# Side-chain preferences of a minibinder against a bacterial DUF2442 protein

A tyrosine, following a proline and two glycines in a surface loop, was the landmark of the site examined here. The target was a bacterial DUF2442 domain-containing protein, and the site extended from this loop to the neighbouring strands, a helix and the N-terminal segment.

Target sequence: MQTTKPLTATGIRTSPAGLTIELENRAISIAWDSCSPRLIGATPEQRCEAALSPGGYGIHWPLLDEDLSIAWLAKQAAIN

Starting design, a helical minibinder of 78 residues: MSLMELLRRVSKIFDDEMRGKKPSEVKAAFKIARAEALKLIDEYARENGLSDDAGMDLKFAIFFANDFRVWRKFFIDN

Predicted structure:
């Protein structure tokens, strides 16, 4: 059975168009409309202030008090 | 072992590895604690007959929670 660990990010970037998540061998881009209701309604400043957690499993937006998981975001990106 | 006992033991693994660490050492310490915790979570998953998907979901939930505990300890509550 397996011993694989869950997906983690090595970095993140934000832009007016959306969020980019850097993975070990690739990157994922997600429009803000696809992230969460709080991020849909957020200002550019609120969206831009984002931090990747030390383990790479989640992103925290301090101005919104919002946490999103990398695995969940990756699933949202794959749907689109 | 129960799910609550698994969570408690994994939290201890992370707490023990983080003791005495500087912010600059946290990423490396996290990797060490994660490797140890994976063994315990895999044992739990096997004992309880979890599917591969359920086991992966459990690993993510546990690591996501501990990741934010560590983040707060070293970067927010300091």
């Amino acid at each position: 059975m397996q011993t694989t660990k869950p997906l983690t990010a090595t970095g993140i970037r934000t832009s007016p168009a959306g969020l980019t998540i850097e993975l070990e061998n690739r990157a994922i881009s997600i429009a803000w409309d696809s992230c969460s209701p709080r991020l849909i309604g957020a200002t550019p400043e609120q969206r831009c202030e984002a931090a990747l957690s030390p383990g790479g499993y989640g992103i925290h937006w301090p101005l919104l008090d919002e946490d999103l998981s990398i695995a969940w975001l990756a699933k949202q990106a794959a749907i689109n | 072992m129960s799910l609550m006992e698994l969570l408690r033991r994994v939290s201890k693994i992370f707490d023990d590895e983080m003791r005495g660490k500087k912010p600059s050492e946290v990423k490396a310490a996290f990797k060490i604690a994660r490797a140890e915790a994976l063994k315990l979570i895999d044992e739990y998953a096997r004992e309880n007959g979890l599917s591969d998907d359920a086991g992966m979901d459990l690993k993510f939930a546990i690591f996501f929670a501990n990741d934010f505990r560590v983040w707060r300890k070293f970067f927010i509550d300091n």

All structures and binding outcomes described here were predicted by computer, not measured.

In the starting complex, helices 2 and 3 of the binder faced the target. Binder residues F30, R34, F60, F63, F64 and D67 surrounded the tyrosine, target Y57, while binder V26, K27, W71 and F75 lay against target P54. Binder M56 and K59 met the N-terminal segment, and binder F68 rested on the strands. Each trial was built on the best design so far and compared with it.

## 1. D67N

The D67N variant scored far below the starting design. Binder D67, in helix 3, had formed hydrogen bonds with target S53 and with the backbone of target G55, G56 and Y57. A carboxylate accepts hydrogen bonds through both oxygens, which suits a loop presenting successive backbone NH groups. Asparagine removes the charge and replaces one acceptor with a donor, probably spoiling that match. The variant had no reliable predicted binding mode, so its own contacts were unknown.

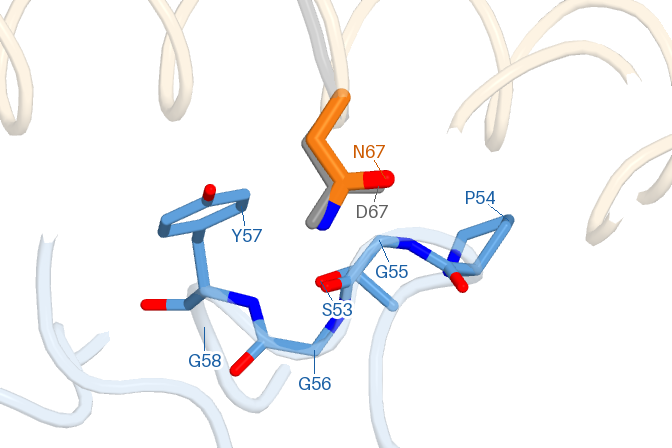
Binder D67N superimposed on the earlier pose beside target S53, P54, G55, G56, Y57 and G58, with the old side chain gray, the new one orange and target residues blue. Throughout, dashed lines are the polar contacts of just the one model drawn; the discussion ignores those that don't recur across predictions.

## 2. F63Y+F75Y

F63Y+F75Y came out far behind the starting design in the prediction. Both positions lay in helix 3, where binder F63 had contacted target P6 and Y57, and binder F75 had touched target P54. Tyrosine adds a hydroxyl that needs room and a hydrogen-bond partner, which these sites may not have offered. The variant could not be placed with confidence, and the loss could not be assigned to either mutation alone.

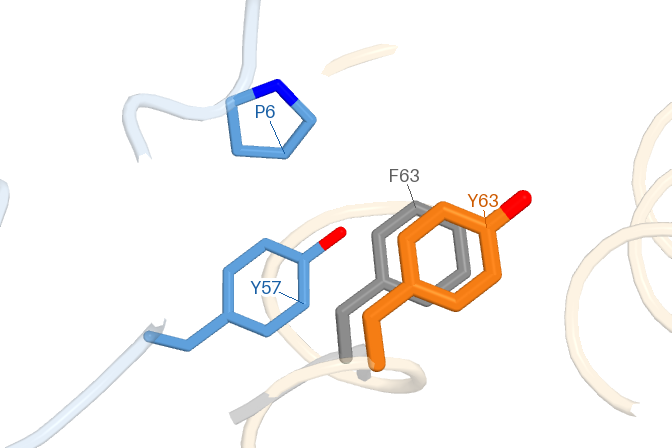
Binder F63Y with target P6 and Y57.

## 3. R34D+V70W

With R34D+V70W, the design was a poorer predicted binder than the start. Binder R34, in helix 2, had lain against target Y57 and hydrogen-bonded to it, although it also sat close to the like charge of target K5. Binder V70, in helix 3, had only grazed target P54. Aspartate offered a charge complementary to the lysine but was probably too short to preserve the tyrosine contact, and tryptophan may have crowded the loop. Without a dependable pose or separate variants, these explanations could not be distinguished.

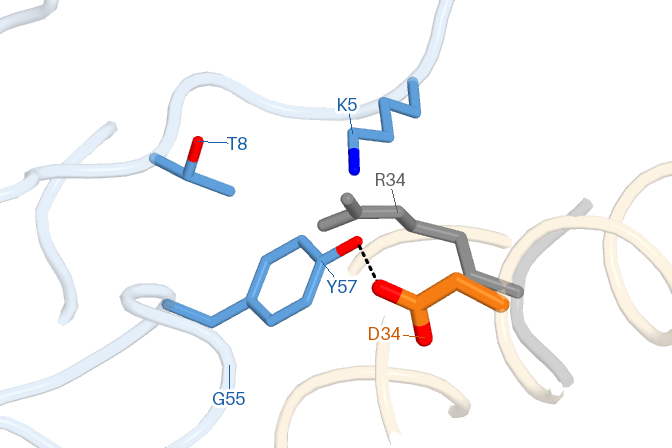
Binder R34D with target K5, T8, G55 and Y57.

## 4. F30D+D52F

The pair F30D+D52F scored far below the starting design. Binder F30, in helix 2, had covered target G55 and Y57, whereas binder D52, in helix 3, had made no consistent target contact. The variant's placement was uncertain. Exchanging an aromatic ring for a charge that is costly to bury, beside a loop already engaged by binder D67, seemed the likelier cause, but a contribution from D52F could not be excluded.

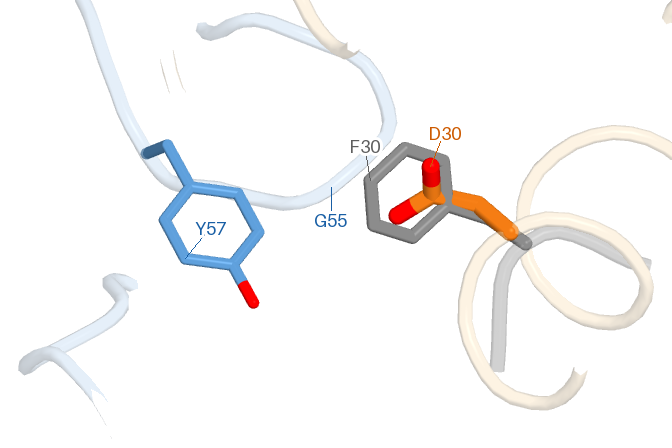
Binder F30D beside target G55 and Y57.

## 5. L38R

L38R came out behind the starting design in the prediction. Binder L38, in helix 2, had only brushed target T4 and K5, and no convincing complex emerged for the variant, so the contacts explained little. One possibility was repulsion from an added positive charge near target K5 and binder R34.

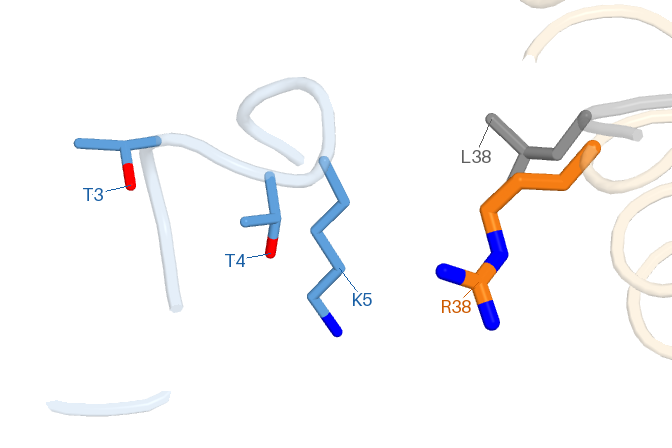
Binder L38R with target T3, T4 and K5.

## 6. F63A

The F63A variant was a poorer predicted binder than the start, which remained the best design so far. The ring of binder F63 had spanned target P6 and Y57, linking the N-terminal segment to the central loop. Although the variant's pose was unresolved, a methyl group was probably too small to fill that nonpolar space.

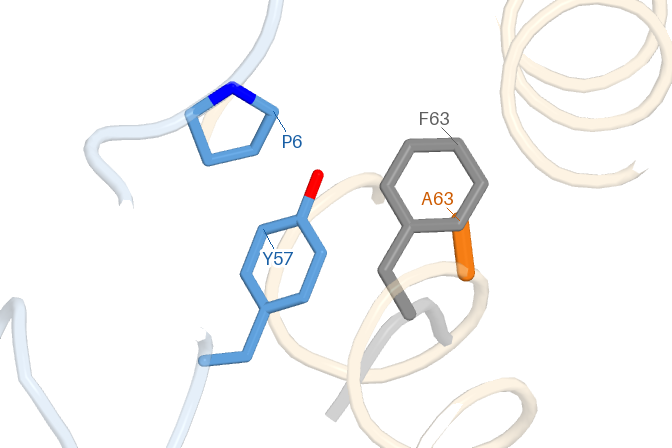
Binder F63A superimposed on the earlier pose, with target P6 and Y57.

## 7. F68M

F68M scored above the starting design and was carried forward. In helix 3, binder F68 had contacted target S53, G58, I59, H60 and D67, of which methionine retained only G58 and D67. Elsewhere, binder R72 gained salt bridges with target D65 and D67, and binder F60 exchanged its contact with target S69 for one with target L7. The slimmer, flexible side chain may have let helix 3 settle so that the arginine reached the acidic strand. A mutation could thus lose contacts of its own and still improve the predicted interface.

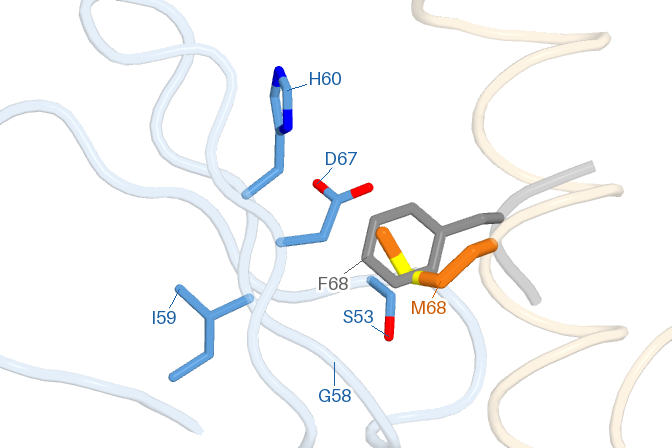
Binder F68M with target S53, G58, I59, H60 and D67.

## 8. F60W

F60W scored about level with the F68M design and was not retained. Binder F60, in helix 3, had touched target P6, L7, Y57 and A71, whereas tryptophan touched only P6 and A71. The larger ring was accommodated without benefit, suggesting that extra aromatic surface had little value here.

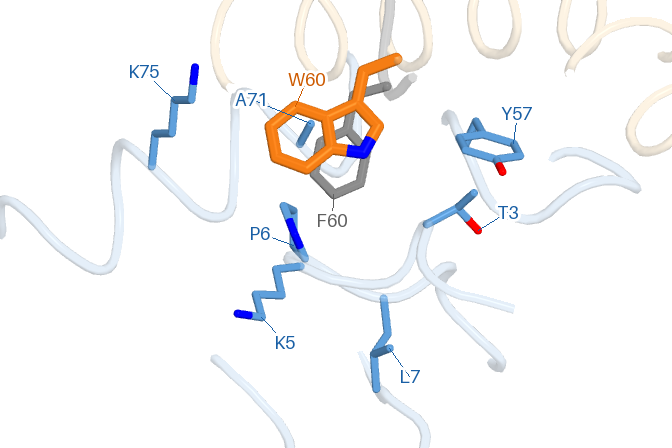
Binder F60W among target residues including P6, L7, Y57 and A71.

## 9. R34Y+D57E

In the prediction, R34Y+D57E came out behind the F68M design. Tyrosine at binder position 34 lay against target P6, giving up the hydrogen bond and packing that arginine had made with target Y57. In helix 3, binder E57 preserved the salt bridge that D57 had formed with target K75. The lost tyrosine contact was therefore the more plausible cause, consistent with trial 3, although neither trial changed R34 alone.

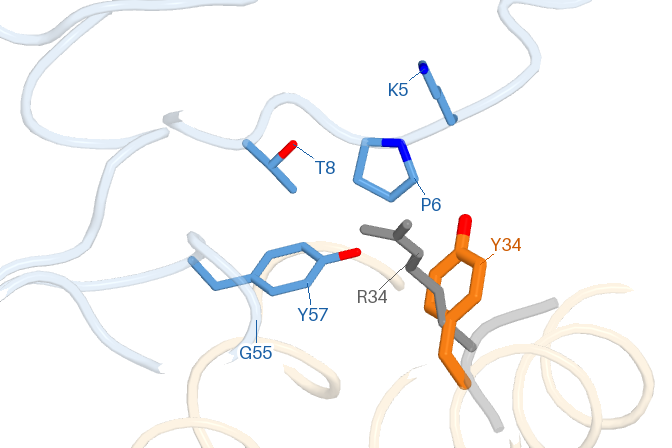
Binder R34Y with target K5, P6, T8, G55 and Y57.

## 10. F60Q+F63L

F60Q+F63L gave a better predicted binder than the F68M design, and both mutations were kept. Binder Q60 maintained contact with target P6, L7 and A71 but no longer reached Y57. Binder L63 still spanned target P6 and Y57, and binder R72 gained a hydrogen bond to target H60.

Leucine apparently supplied the nonpolar bulk that alanine had lacked, while glutamine could pack through its methylene groups and leave its amide available to water. Removing two rings a helical turn apart may also have eased crowding, but the individual contributions were not separated.

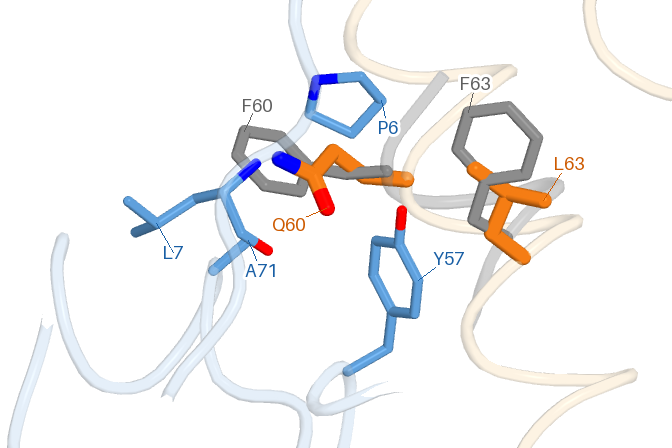
Binder F60Q+F63L with target P6, L7, Y57 and A71.

## 11. K27V+I76Y

K27V+I76Y came out roughly even with the best design so far, and neither mutation was kept. In helix 2, binder V27 touched target P54 as the lysine had. Near the end of helix 3, binder Y76 retained the isoleucine's contact with target H60 and extended to target P62. This added reach at the rim brought no evident gain, although opposing effects of the mutations could have cancelled.

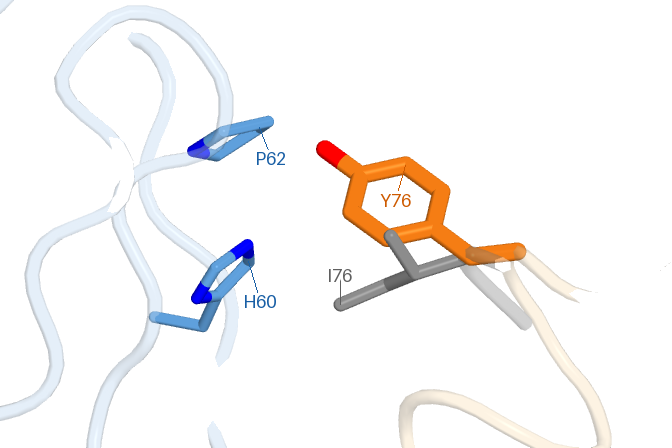
Binder I76Y beside target H60 and P62.

## 12. W71H

W71H scored far above the best design so far and joined F60Q+F63L+F68M. Binder W71, in helix 3, had contacted target A51, S53, P54 and H60, and histidine kept all of these except A51. Binder M68 gained contact with target S53, while binder R72 lost its hydrogen bond to target H60. A smaller, more polar ring may have fitted more easily between loop and strand, but these modest contact changes did not explain the size of the improvement.

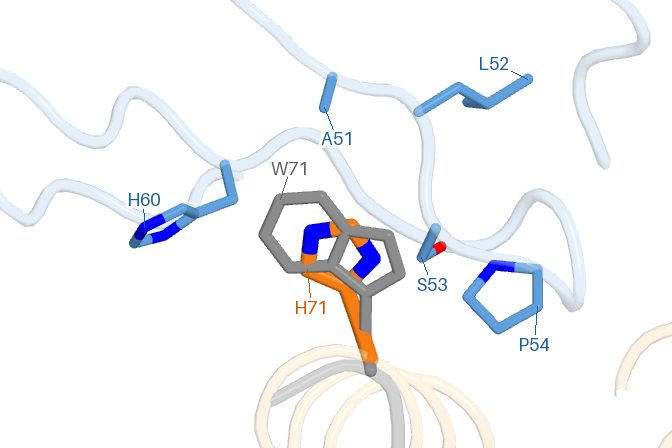
Binder W71H with target A51, L52, S53, P54 and H60.

## 13. L38F

The L38F variant was neither a better nor a poorer predicted binder than the design from trial 12, so leucine stayed. Phenylalanine turned a glancing contact with target P6 into fuller packing. Binder Q60 gained a hydrogen bond to the backbone of target L7 and a contact with target Y57, but binder L63 lost contact with target P6. These changes may have offset one another. This peripheral position tolerated a larger hydrophobic residue, whereas arginine had been unfavourable in the starting design.

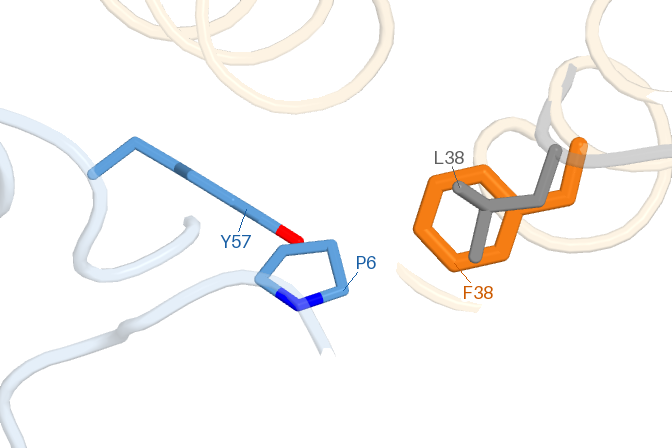
Binder L38F with target P6 and Y57.

## 14. Q60N

Q60N scored about the same as the best design so far and was not adopted. Shorter by one methylene group, binder N60 still touched target A71 but no longer reached target P6 or L7. Together with F60W, this suggested that the exact contacts made by position 60 mattered relatively little.

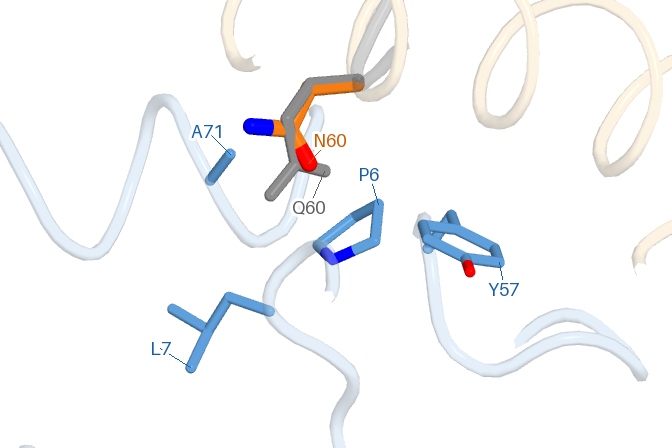
Binder Q60N with target P6, L7, Y57 and A71.

## 15. M68R

M68R came out about level with the best design so far, and methionine was retained. Binder M68 had contacted target S53, G58, H60 and D67, whereas arginine engaged only target D67, adding a salt bridge to it. Binder H71 shifted from target H60 to A51, and binder F75 gained contact with target P54. The charge pair plausibly compensated for lost packing. Methionine and arginine are both flexible and unbranched, a shape that may have suited this surface better than the original ring.

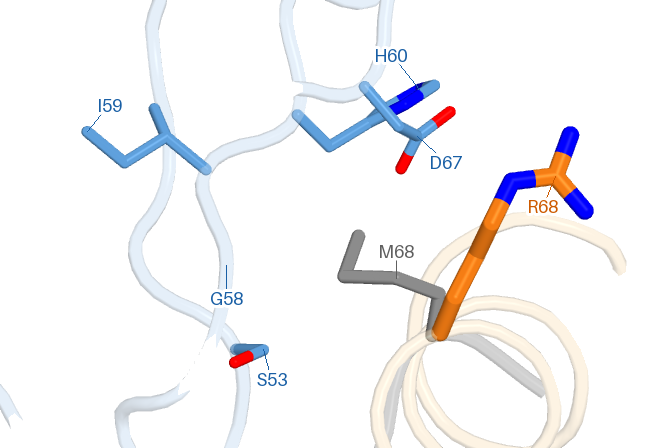
Binder M68R with target S53, G58, I59, H60 and D67.

## 16. F64Y

F64Y scored on a par with the best design so far and was not carried forward. Binder F64, in helix 3, had lain across target Y57, G58, D67, L68 and S69, and tyrosine preserved all but the D67 contact. Binder Q60 gained a hydrogen bond to the backbone of target L7, while binder K27 and M68 lost contact with target P54 and S53, respectively. The ring appeared to do much the same job with or without a hydroxyl.

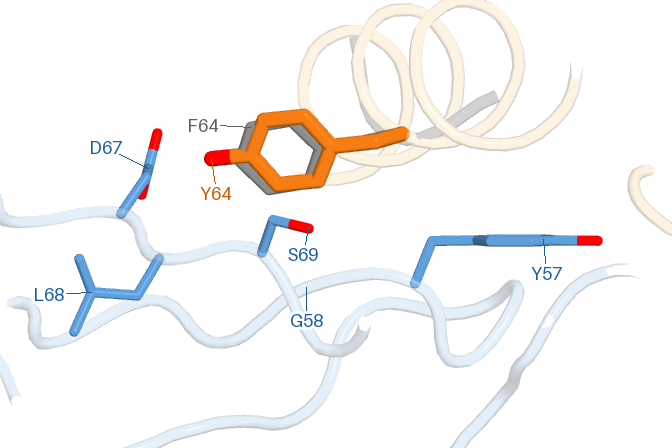
Binder F64Y with target Y57, G58, D67, L68 and S69.

## The final design and the target's preferences

The best design overall was that of trial 12, F60Q+F63L+F68M+W71H. It was a far better predicted binder than the start, and its interface was modelled with confidence.

Final sequence: MSLMELLRRVSKIFDDEMRGKKPSEVKAAFKIARAEALKLIDEYARENGLSDDAGMDLKQAILFANDMRVHRKFFIDN

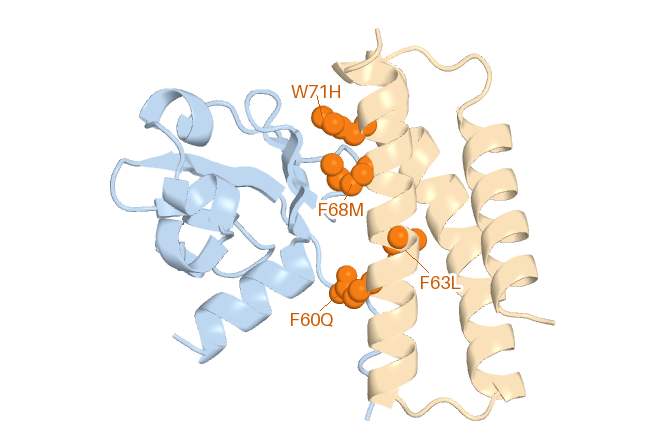
The whole final complex, with the target pale blue, the binder pale orange and the side chains that differ from the start as orange spheres.

The predictions favoured a binder anchored on the target loop from S53 to Y57. The clearest requirement was aspartate at binder position 67, hydrogen-bonded to the serine and the loop backbone, where even asparagine was a far poorer substitute. Around target Y57, the favoured arrangement had binder F30 and R34, a substantial nonpolar residue such as leucine at 63, and phenylalanine or tyrosine at 64. The evidence for F30 and R34 came only from paired mutations.

Elsewhere on helix 3, the predictions favoured moderate size, and every retained mutation replaced a large aromatic side chain with a smaller or more flexible one. Histidine was strongly preferred to tryptophan at binder position 71. Methionine or arginine suited 68, and either glutamine or asparagine served at 60. Salt bridges from binder R72 to target D65 and D67, and from binder D57 to target K75, completed the modelled interface, although their importance was not tested in isolation.

The changes to avoid in the binder were loss of the carboxylate at 67, truncation to alanine at 63 and arginine at 38, along with the combinations that replaced F30 or R34 or put tyrosine at both 63 and 75. Larger aromatic residues at 38, 60 and 76 brought no evident benefit. Overall, the predictions favoured preserving the contacts around the target's tyrosine loop while reducing aromatic bulk on either side of it.